# Reading a Nanobody Interface: Mutations Against a Thermonuclease Family Protein

The target is a thermonuclease family protein from *Priestia megaterium*; the chain shown may be one domain of it. Relatives in this family are best known for cutting nucleic acids.

Target sequence: MPELIKDLENSLYHYKAYVFEVTDGDTFKVDWDLGRRTTADEIIRFSRINAIELKDDGGEAAKKFTAERVENKTVILKTELDKRGKTKYGGFDRFLAEVYYQTEEGWVNLNDELLEAGLAVIYKRK

The binder is a nanobody, a single antibody domain that usually grips its target through three loops, CDR1, CDR2 and CDR3. Its residues are numbered sequentially along the chain, not by an antibody scheme.

Starting design: DVQLVESGGGLVQPGGSLRLSCAASESNYFRGDTAWYRQGPGEQRELVAVIFSDGDTFYADSVKGRFTISRDNAKNMVYLLMSNLRPEDTAVYYCNRIGKGPWGQGTQVTVSS

The two are predicted to dock like this:
Amino acid sequence: MPELIKDLENSLYHYKAYVFEVTDGDTFKVDWDLGRRTTADEIIRFSRINAIELKDDGGEAAKKFTAERVENKTVILKTELDKRGKTKYGGFDRFLAEVYYQTEEGWVNLNDELLEAGLAVIYKRK
Amino acid sequence: DVQLVESGGGLVQPGGSLRLSCAASESNYFRGDTAWYRQGPGEQRELVAVIFSDGDTFYADSVKGRFTISRDNAKNMVYLLMSNLRPEDTAVYYCNRIGKGPWGQGTQVTVSS
Repeated sequence: MPELIKDLENSLYHYKAYVFEVTDGDTFKVDWDLGRRTTADEIIRFSRINAIELKDDGGEAAKKFTAERVENKTVILKTELDKRGKTKYGGFDRFLAEVYYQTEEGWVNLNDELLEAGLAVIYKRK
Repeated sequence: DVQLVESGGGLVQPGGSLRLSCAASESNYFRGDTAWYRQGPGEQRELVAVIFSDGDTFYADSVKGRFTISRDNAKNMVYLLMSNLRPEDTAVYYCNRIGKGPWGQGTQVTVSS
């Protein structure tokens, strides 16, 4: 009994990733789970937001908030896409993502949670 | 749905003190990361103080040294002790676990001569 999946393309570019180090409130390192035996450290940056900087009073709180939710756990990352619809790849580049972690109530968008907690502000490039 | 009840607000002179209390209808609700927020007229709700699940605390710069957040897990209560109050502390104060809704009605704090 096949169902139509009307947003199938939107489900692409979601990746399971193991978080082994949170470096600050909006940046962490992962093992990227591509279903292959090759692993590399990837640096993930939260899309849309800037967390409070570590050197500022709230920076350690932002880091702790993020670490409590994702450090040493597997998350789902929805990566940002380039103009061609592909995940940006590069040695020194950070991947931008929406970060989802699991709770008893379901998956939670941590980007939004940091904003609601007052530990991050919306980041605008323009 | 959890019910949150903030209390302890009132009218106080500059330099005065108040102790806010927050109760939740769900037991053990405040064992998680919990915060006090405030909202002044025409302003967005802003973070005031956090108490993390492990007991660590964080305060906004505007209240550091004057406010103290605390938690009593046995009573399922969170408190905000406010001292040396200033007119700019005037706001409706809310409590909740961080990242959770819904919100309570809040408790009004007014600091005025």

Structures and binding changes alike are computed here; no measurement has confirmed them.

The site on the target mixes charge with small greasy patches. Its helices supply A61, K64, F65, E68, R69 and A117, while D57, G58 and E105 lie in loops. In the starting design, the binder's CDR2 does much of the work: F52 packs on the target's A61, K64 and F65, F58 covers G58 and A61, and D54 and D56 form salt bridges with K64. From CDR1, D33 pairs with the target's R69 but sits near the like-charged E68. From CDR3, I98 packs on F65 and A117, and K100 forms a salt bridge with E105.

Each trial changes the working design, the best one so far. At each heading, try to guess the outcome before reading on.

## Trial 1: S53N and K100G

The mutations are S to N at position 53 in CDR2 and K to G at position 100 in CDR3. Together they are predicted to be neutral, so the working design stays as it is. The binder's residue 53 only grazes the target's E68, whether serine or asparagine. At position 100, glycine has no side chain to replace lysine's salt bridge with the target's E105. The level result suggests that this salt bridge contributes little here, although a small gain from N53 could be hiding a loss.

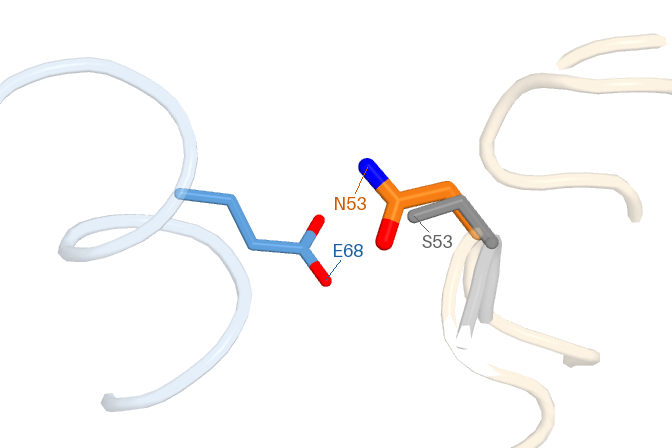
Close-up of S53N, with the old side chain in gray, the new one in orange and the target's E68 in blue. Dashes in these pictures mark polar contacts in a single prediction; the description keeps to bonds found in a majority of the models.

## Trial 2: D33R and K100R

This trial pairs D to R at position 33 in CDR1 with K to R at position 100 in CDR3. The double mutant is inferior by the score and is set aside. In the working design, the binder's D33 forms a salt bridge with the target's R69, despite lying near E68. The model gives no reliable placement for the new side chains, so their contacts cannot be read. A likely problem is that arginine at 33 gives up the negative charge that pairs with R69. K100R keeps its positive charge, but the pair alone cannot separate the two effects.

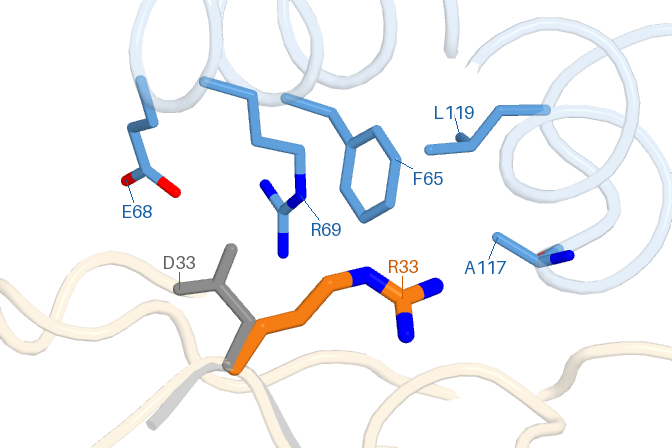
Close-up of D33R laid onto the earlier design's pose, with the target's F65, E68, R69, A117 and L119.

## Trial 3: D33V and F52V

Here D becomes V at position 33 and F becomes V at position 52 in CDR2. The pair is predicted to be deleterious, and the working design is kept. Before the change, the binder's D33 pairs with the target's R69, while F52 packs on A61, K64 and F65. The new contacts are too uncertain to interpret. Valine is uncharged at one position and smaller than phenylalanine at the other, so either loss could plausibly contribute.

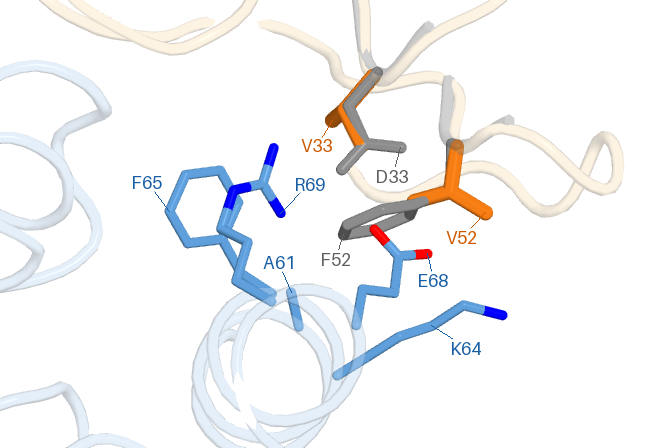
Close-up of F52V and D33V laid onto the earlier design's pose, with the target's A61, K64, F65, E68 and R69.

## Trial 4: F52G and I98Q

The mutations are F to G at position 52 and I to Q at position 98 in CDR3. By the score, this combination is inferior, so neither change is carried forward. Both original residues pack on the target's F65; F52 also covers A61 and K64, and I98 reaches A117. No dependable pose shows what replaces them. The probable cost is lost greasy surface, since glycine has no side chain and glutamine is polar, but the shares of the two mutations remain unknown.

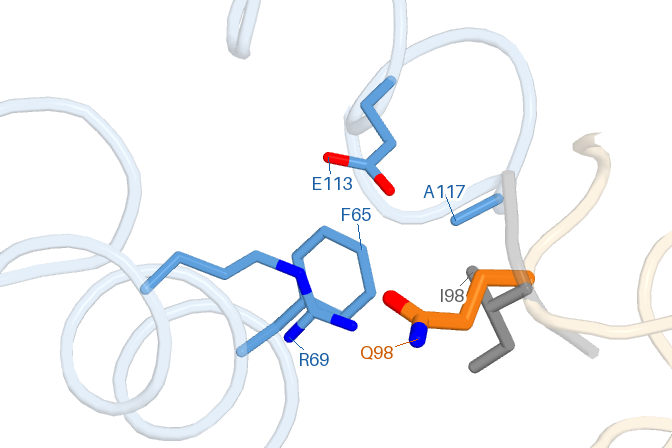
Close-up of I98Q laid onto the earlier design's pose, with the target's F65, R69, E113 and A117.

## Trial 5: F52S and S53Y

F to S at position 52 is joined by S to Y at position 53, its neighbor in CDR2. The result is predicted to be deleterious, and the working design does not change. It has an aromatic ring at 52, against the target's A61, K64 and F65, and a small serine at 53 near E68. The variant in effect moves the aromatic residue one place along. Its pose is unreliable, but a ring at 53 probably does not make up for the one lost at 52.

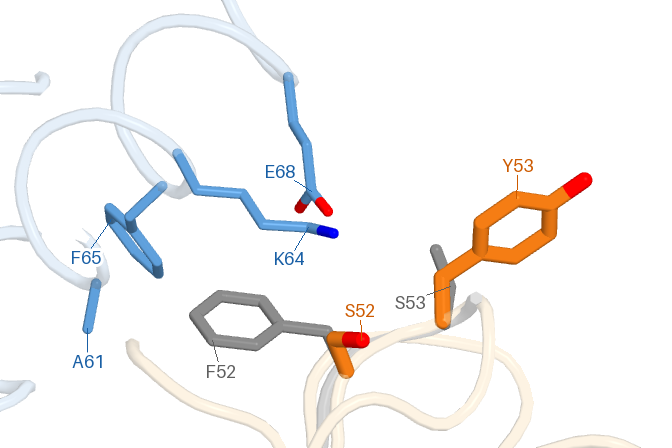
Close-up of S53Y and F52S laid onto the earlier design's pose, with the target's A61, K64, F65 and E68.

## Trial 6: D54S and D56E

Two CDR2 acids change: D to S at position 54 and D to E at position 56. The double mutant is inferior by the score and goes no further. Both aspartates form salt bridges with the target's K64, and D54 also lies near the like-charged E68. The variant's contacts are not predicted with confidence. Serine gives up the charge that pairs with K64, whereas glutamate keeps it, so D54S is the more likely source of the loss, though this trial does not prove it.

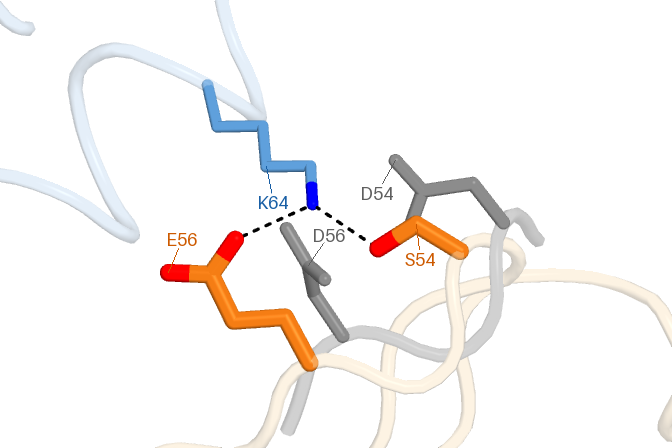
Close-up of D54S and D56E, with the target's K64.

## Trial 7: K100R

A single mutation, K to R at position 100, is predicted to be beneficial. The working design now carries R100. Curiously, the contacts do not explain the gain: lysine's salt bridge with the target's E105 gives way to a slight touch, while the binder's F58 newly packs on D57. What is clear is that the positive charge remains. The result also sheds light on Trial 2, which added D33R to this same change and lost ground; D33R is therefore the likely culprit there.

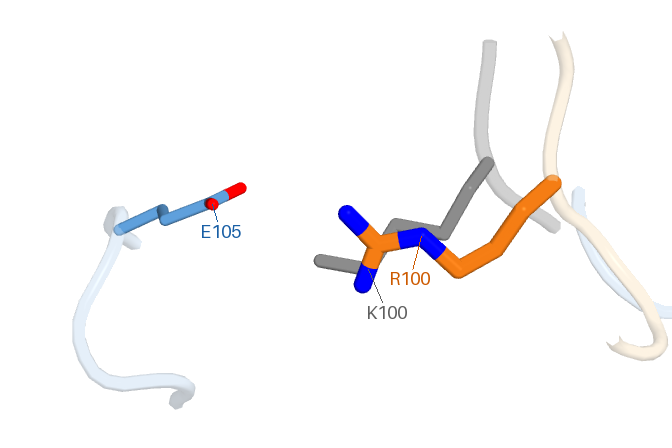
Close-up of K100R, with the target's E105.

## Trial 8: R100D

Position 100 changes again, now from R to D. This mutation is far inferior by the score, and R100 stays in the working design. Arginine only lightly touches the target's E105 in the model, and aspartate's own contacts cannot be placed with confidence. The simplest inference is repulsion: the mutation swaps a positive charge for a negative one close to an acidic residue.

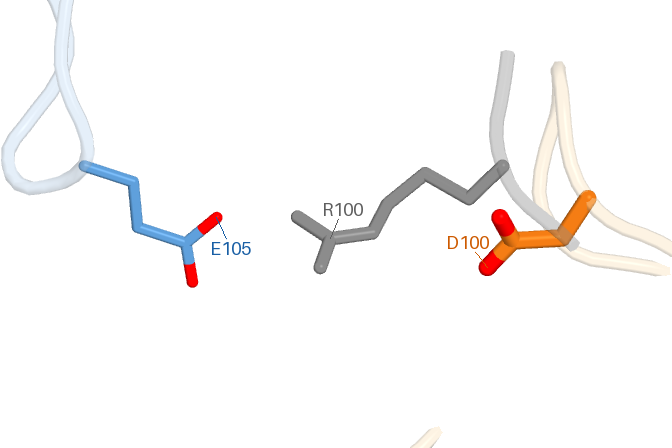
Close-up of R100D, with the target's E105.

## Trial 9: D54N and R100N

D to N at position 54 comes with R to N at position 100. Together they are predicted to be strongly deleterious, leaving the working design intact. The binder's D54 has a salt bridge with the target's K64, and R100 sits by E105. The variant's pose is not trustworthy. Asparagine is polar but uncharged, so the loss of charge at both places is a reasonable explanation; how the damage divides between them is unknown.

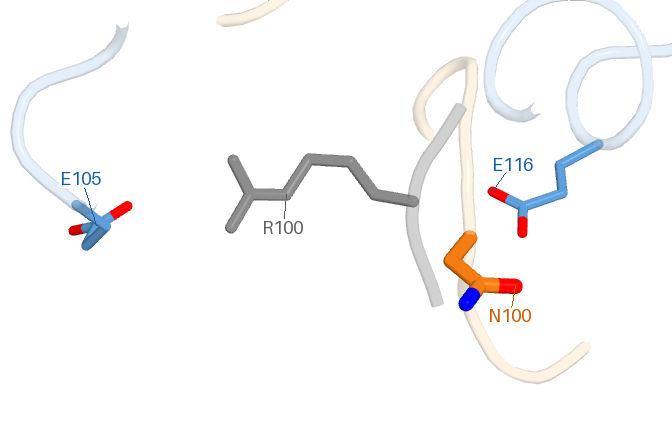
Close-up of R100N, with the target's E105 and E116.

## Trial 10: F52D and G99Y

The mutations are F to D at position 52 and G to Y at position 99 in CDR3. The score puts this pair far below the working design, which is retained. There, the binder's F52 packs on the target's A61, K64, F65 and E68, while G99 lightly meets E113, E116 and A117. The new arrangement is not resolved with confidence. Aspartate is a poor substitute for a ring over a greasy patch, and tyrosine's bulk may crowd a tight spot; either could be responsible.

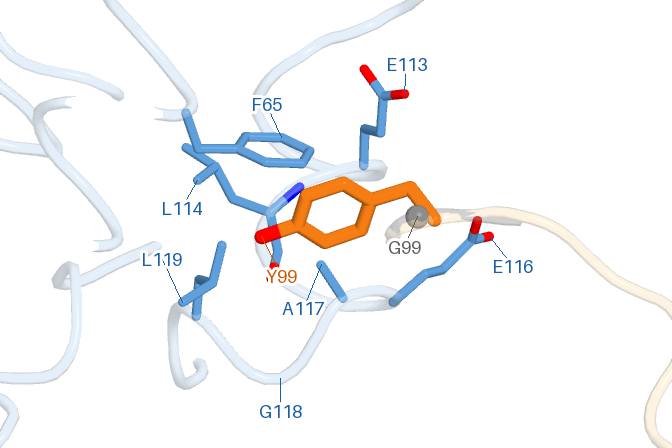
Close-up of G99Y laid onto the earlier design's pose, with the target's F65, E113, L114, E116, A117, G118 and L119.

## Trial 11: D56E and I98P

D to E at position 56 is combined with I to P at position 98. The pair is predicted to be beneficial, and both mutations join the working design. Contacts at the changed positions are preserved: E56 still packs on and forms a salt bridge with the target's K64, and P98 still packs on F65 and A117. Nearby, the binder's S53 gains a hydrogen bond to E68. Each swap keeps the character of its side chain, acidic or nonpolar, which probably helps the interface tolerate them; which one brings the gain is not known.

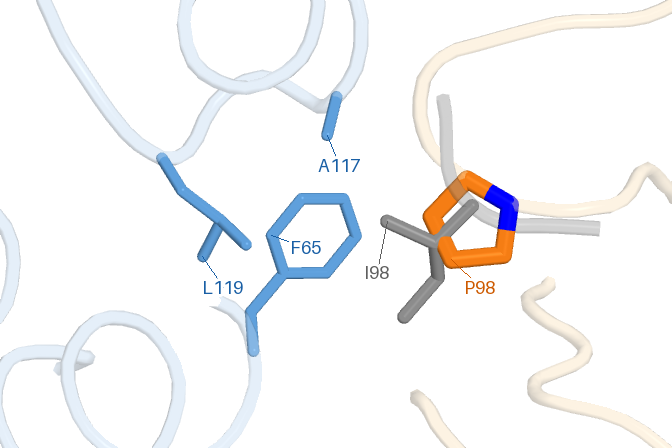
Close-up of I98P, with the target's F65, A117 and L119.

## Trial 12: N28T and F58Y

N to T at position 28 in CDR1 accompanies F to Y at position 58 in CDR2. This double mutant is superior by the score and becomes the working design. Residue 28 has no steady contact with the target before or after. At 58, tyrosine keeps the packing on the target's G58 and A61 and adds a hydrogen bond to D57. An aromatic ring with a polar hydroxyl plausibly suits this mixed spot, although N28T has not been tested separately.

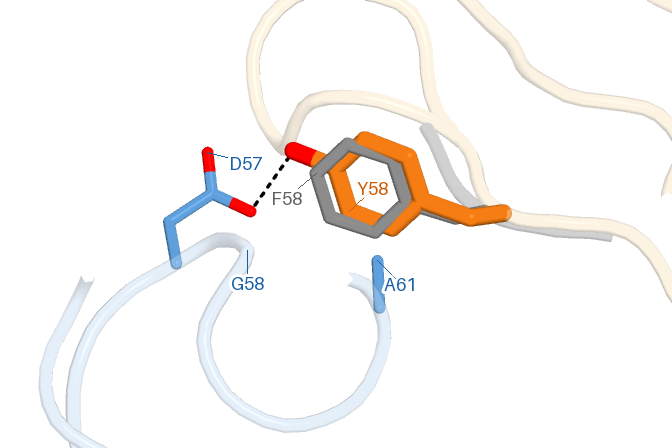
Close-up of F58Y, with the target's D57, G58 and A61.

## Trial 13: D33Q and S53N

D to Q at position 33 and S to N at position 53 are predicted to be strongly deleterious together. Neither enters the working design. The binder's D33 pairs with the target's R69, and S53 now has a hydrogen bond to E68; the model offers no firm replacement for either. Glutamine is polar but lacks the charge to pair with R69, a likely part of the loss. The contribution of S53N cannot be separated.

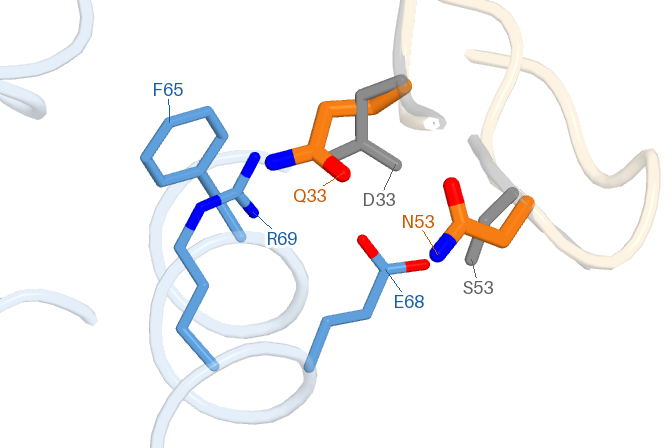
Close-up of D33Q and S53N laid onto the earlier design's pose, with the target's F65, E68 and R69.

## Trial 14: F30L

A single change in CDR1, F to L at position 30, is inferior by the score, so F30 remains. Neither residue steadily contacts the target, yet contacts shift elsewhere. The binder loses Y58's hydrogen bond to the target's D57, D61's backbone hydrogen bond to the same residue, and P98's packing on A117. Its own K64 gains a salt bridge with D57. The effect therefore appears indirect, perhaps because losing the aromatic ring alters how the binder holds its loops.

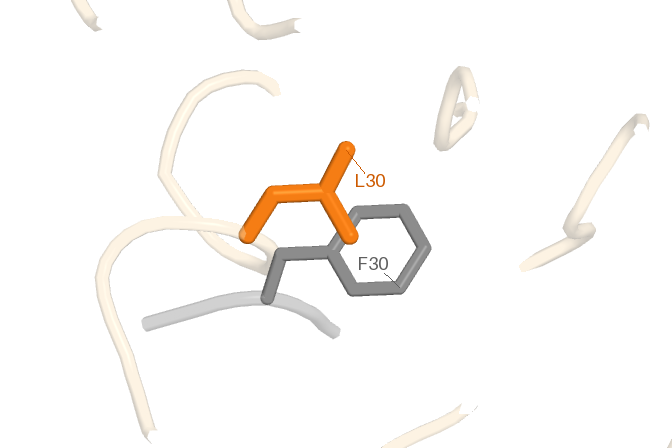
Close-up of F30L, where no target residue is close enough to be drawn.

## Trial 15: T57L and Y59H

T to L at position 57 and Y to H at position 59 flank the binder's Y58. Together they are predicted to be beneficial, and the working design takes up both. Direct contacts say little about why: residue 57 has no steady partner on the target, and residue 59 just brushes D57 before and after. The one recorded gain is that Y58 also packs on D57. The pair may act through its neighbor, but the evidence is thin.

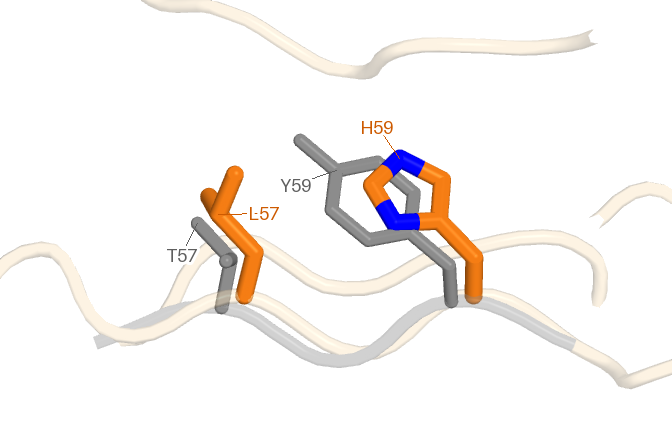
Close-up of Y59H and T57L, where no target residue is close enough to be drawn.

## Trial 16: F52M and Y58F

F to M at position 52 is tested with Y to F at position 58. The combination is far inferior by the score, and the working design stands. In it, the binder's F52 packs on the target's A61, K64, F65 and E68, while Y58 packs on D57, G58 and A61 and hydrogen-bonds to D57. The variant's contacts are unresolved. Methionine is greasy but not aromatic, and phenylalanine lacks tyrosine's hydroxyl; either loss may matter.

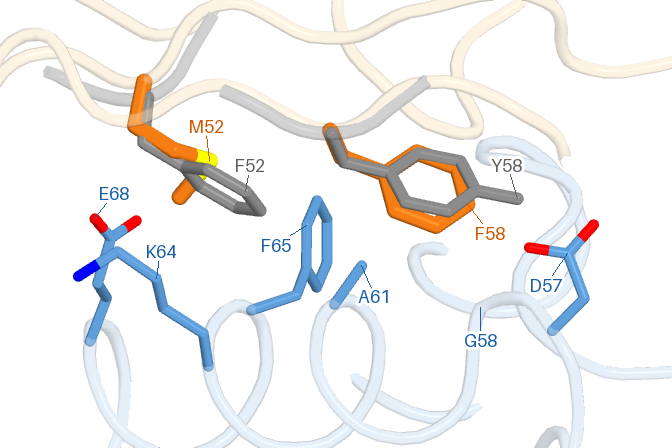
Close-up of Y58F and F52M laid onto the earlier design's pose, with the target's D57, G58, A61, K64, F65 and E68.

## The overall best design

The best design is the one adopted in Trial 15. It carries N28T, D56E, T57L, F58Y, Y59H, I98P and K100R, and is far superior to the starting design by the score.

Final design: DVQLVESGGGLVQPGGSLRLSCAASESTYFRGDTAWYRQGPGEQRELVAVIFSDGELYHADSVKGRFTISRDNAKNMVYLLMSNLRPEDTAVYYCNRPGRGPWGQGTQVTVSS

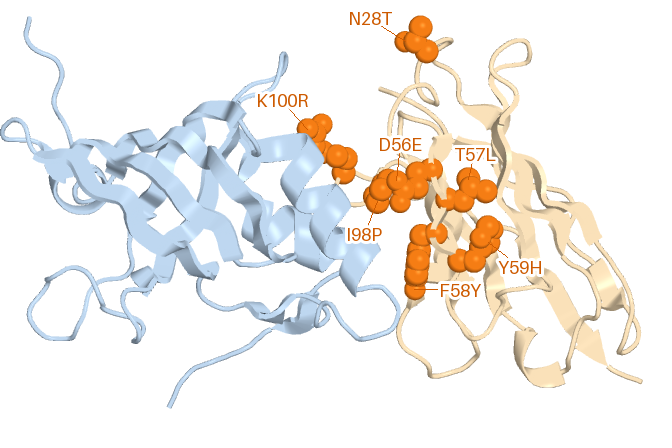
The whole final complex, with the target in pale blue, the binder in pale orange and the side chains that differ from the start as orange spheres.

## What this target wants from a binder

The predictions favor an aromatic residue at position 52, over the target's A61, K64, F65 and E68. Valine, glycine, serine, aspartate and methionine all appear in losing variants, though always beside a second mutation. At 58, tyrosine is the modelled choice for combining packing with a hydrogen bond to D57, again with support only from paired changes.

Acids suit positions 33, 54 and 56. D33 faces the target's R69, and its replacements by arginine, valine and glutamine all accompany losses; the arginine case is the clearest, because K100R alone is favorable. D54 and residue 56 face K64. Serine or asparagine at 54 appears only in losing pairs, while glutamate at 56 is acceptable in the best design.

At 98, a compact nonpolar residue fits against F65 and A117: proline is in the best design, while glutamine appears in a losing pair. At 100, arginine is favored. In the final model it forms salt bridges with the target's E105 and E113 and a hydrogen bond to Y101. Aspartate there is the clearest thing to avoid. Glycine's neutral result in the starting design, however, warns against assuming that every visible salt bridge matters.

Finally, look beyond direct contacts. F30 does not steadily touch the target, yet the predictions favor keeping it.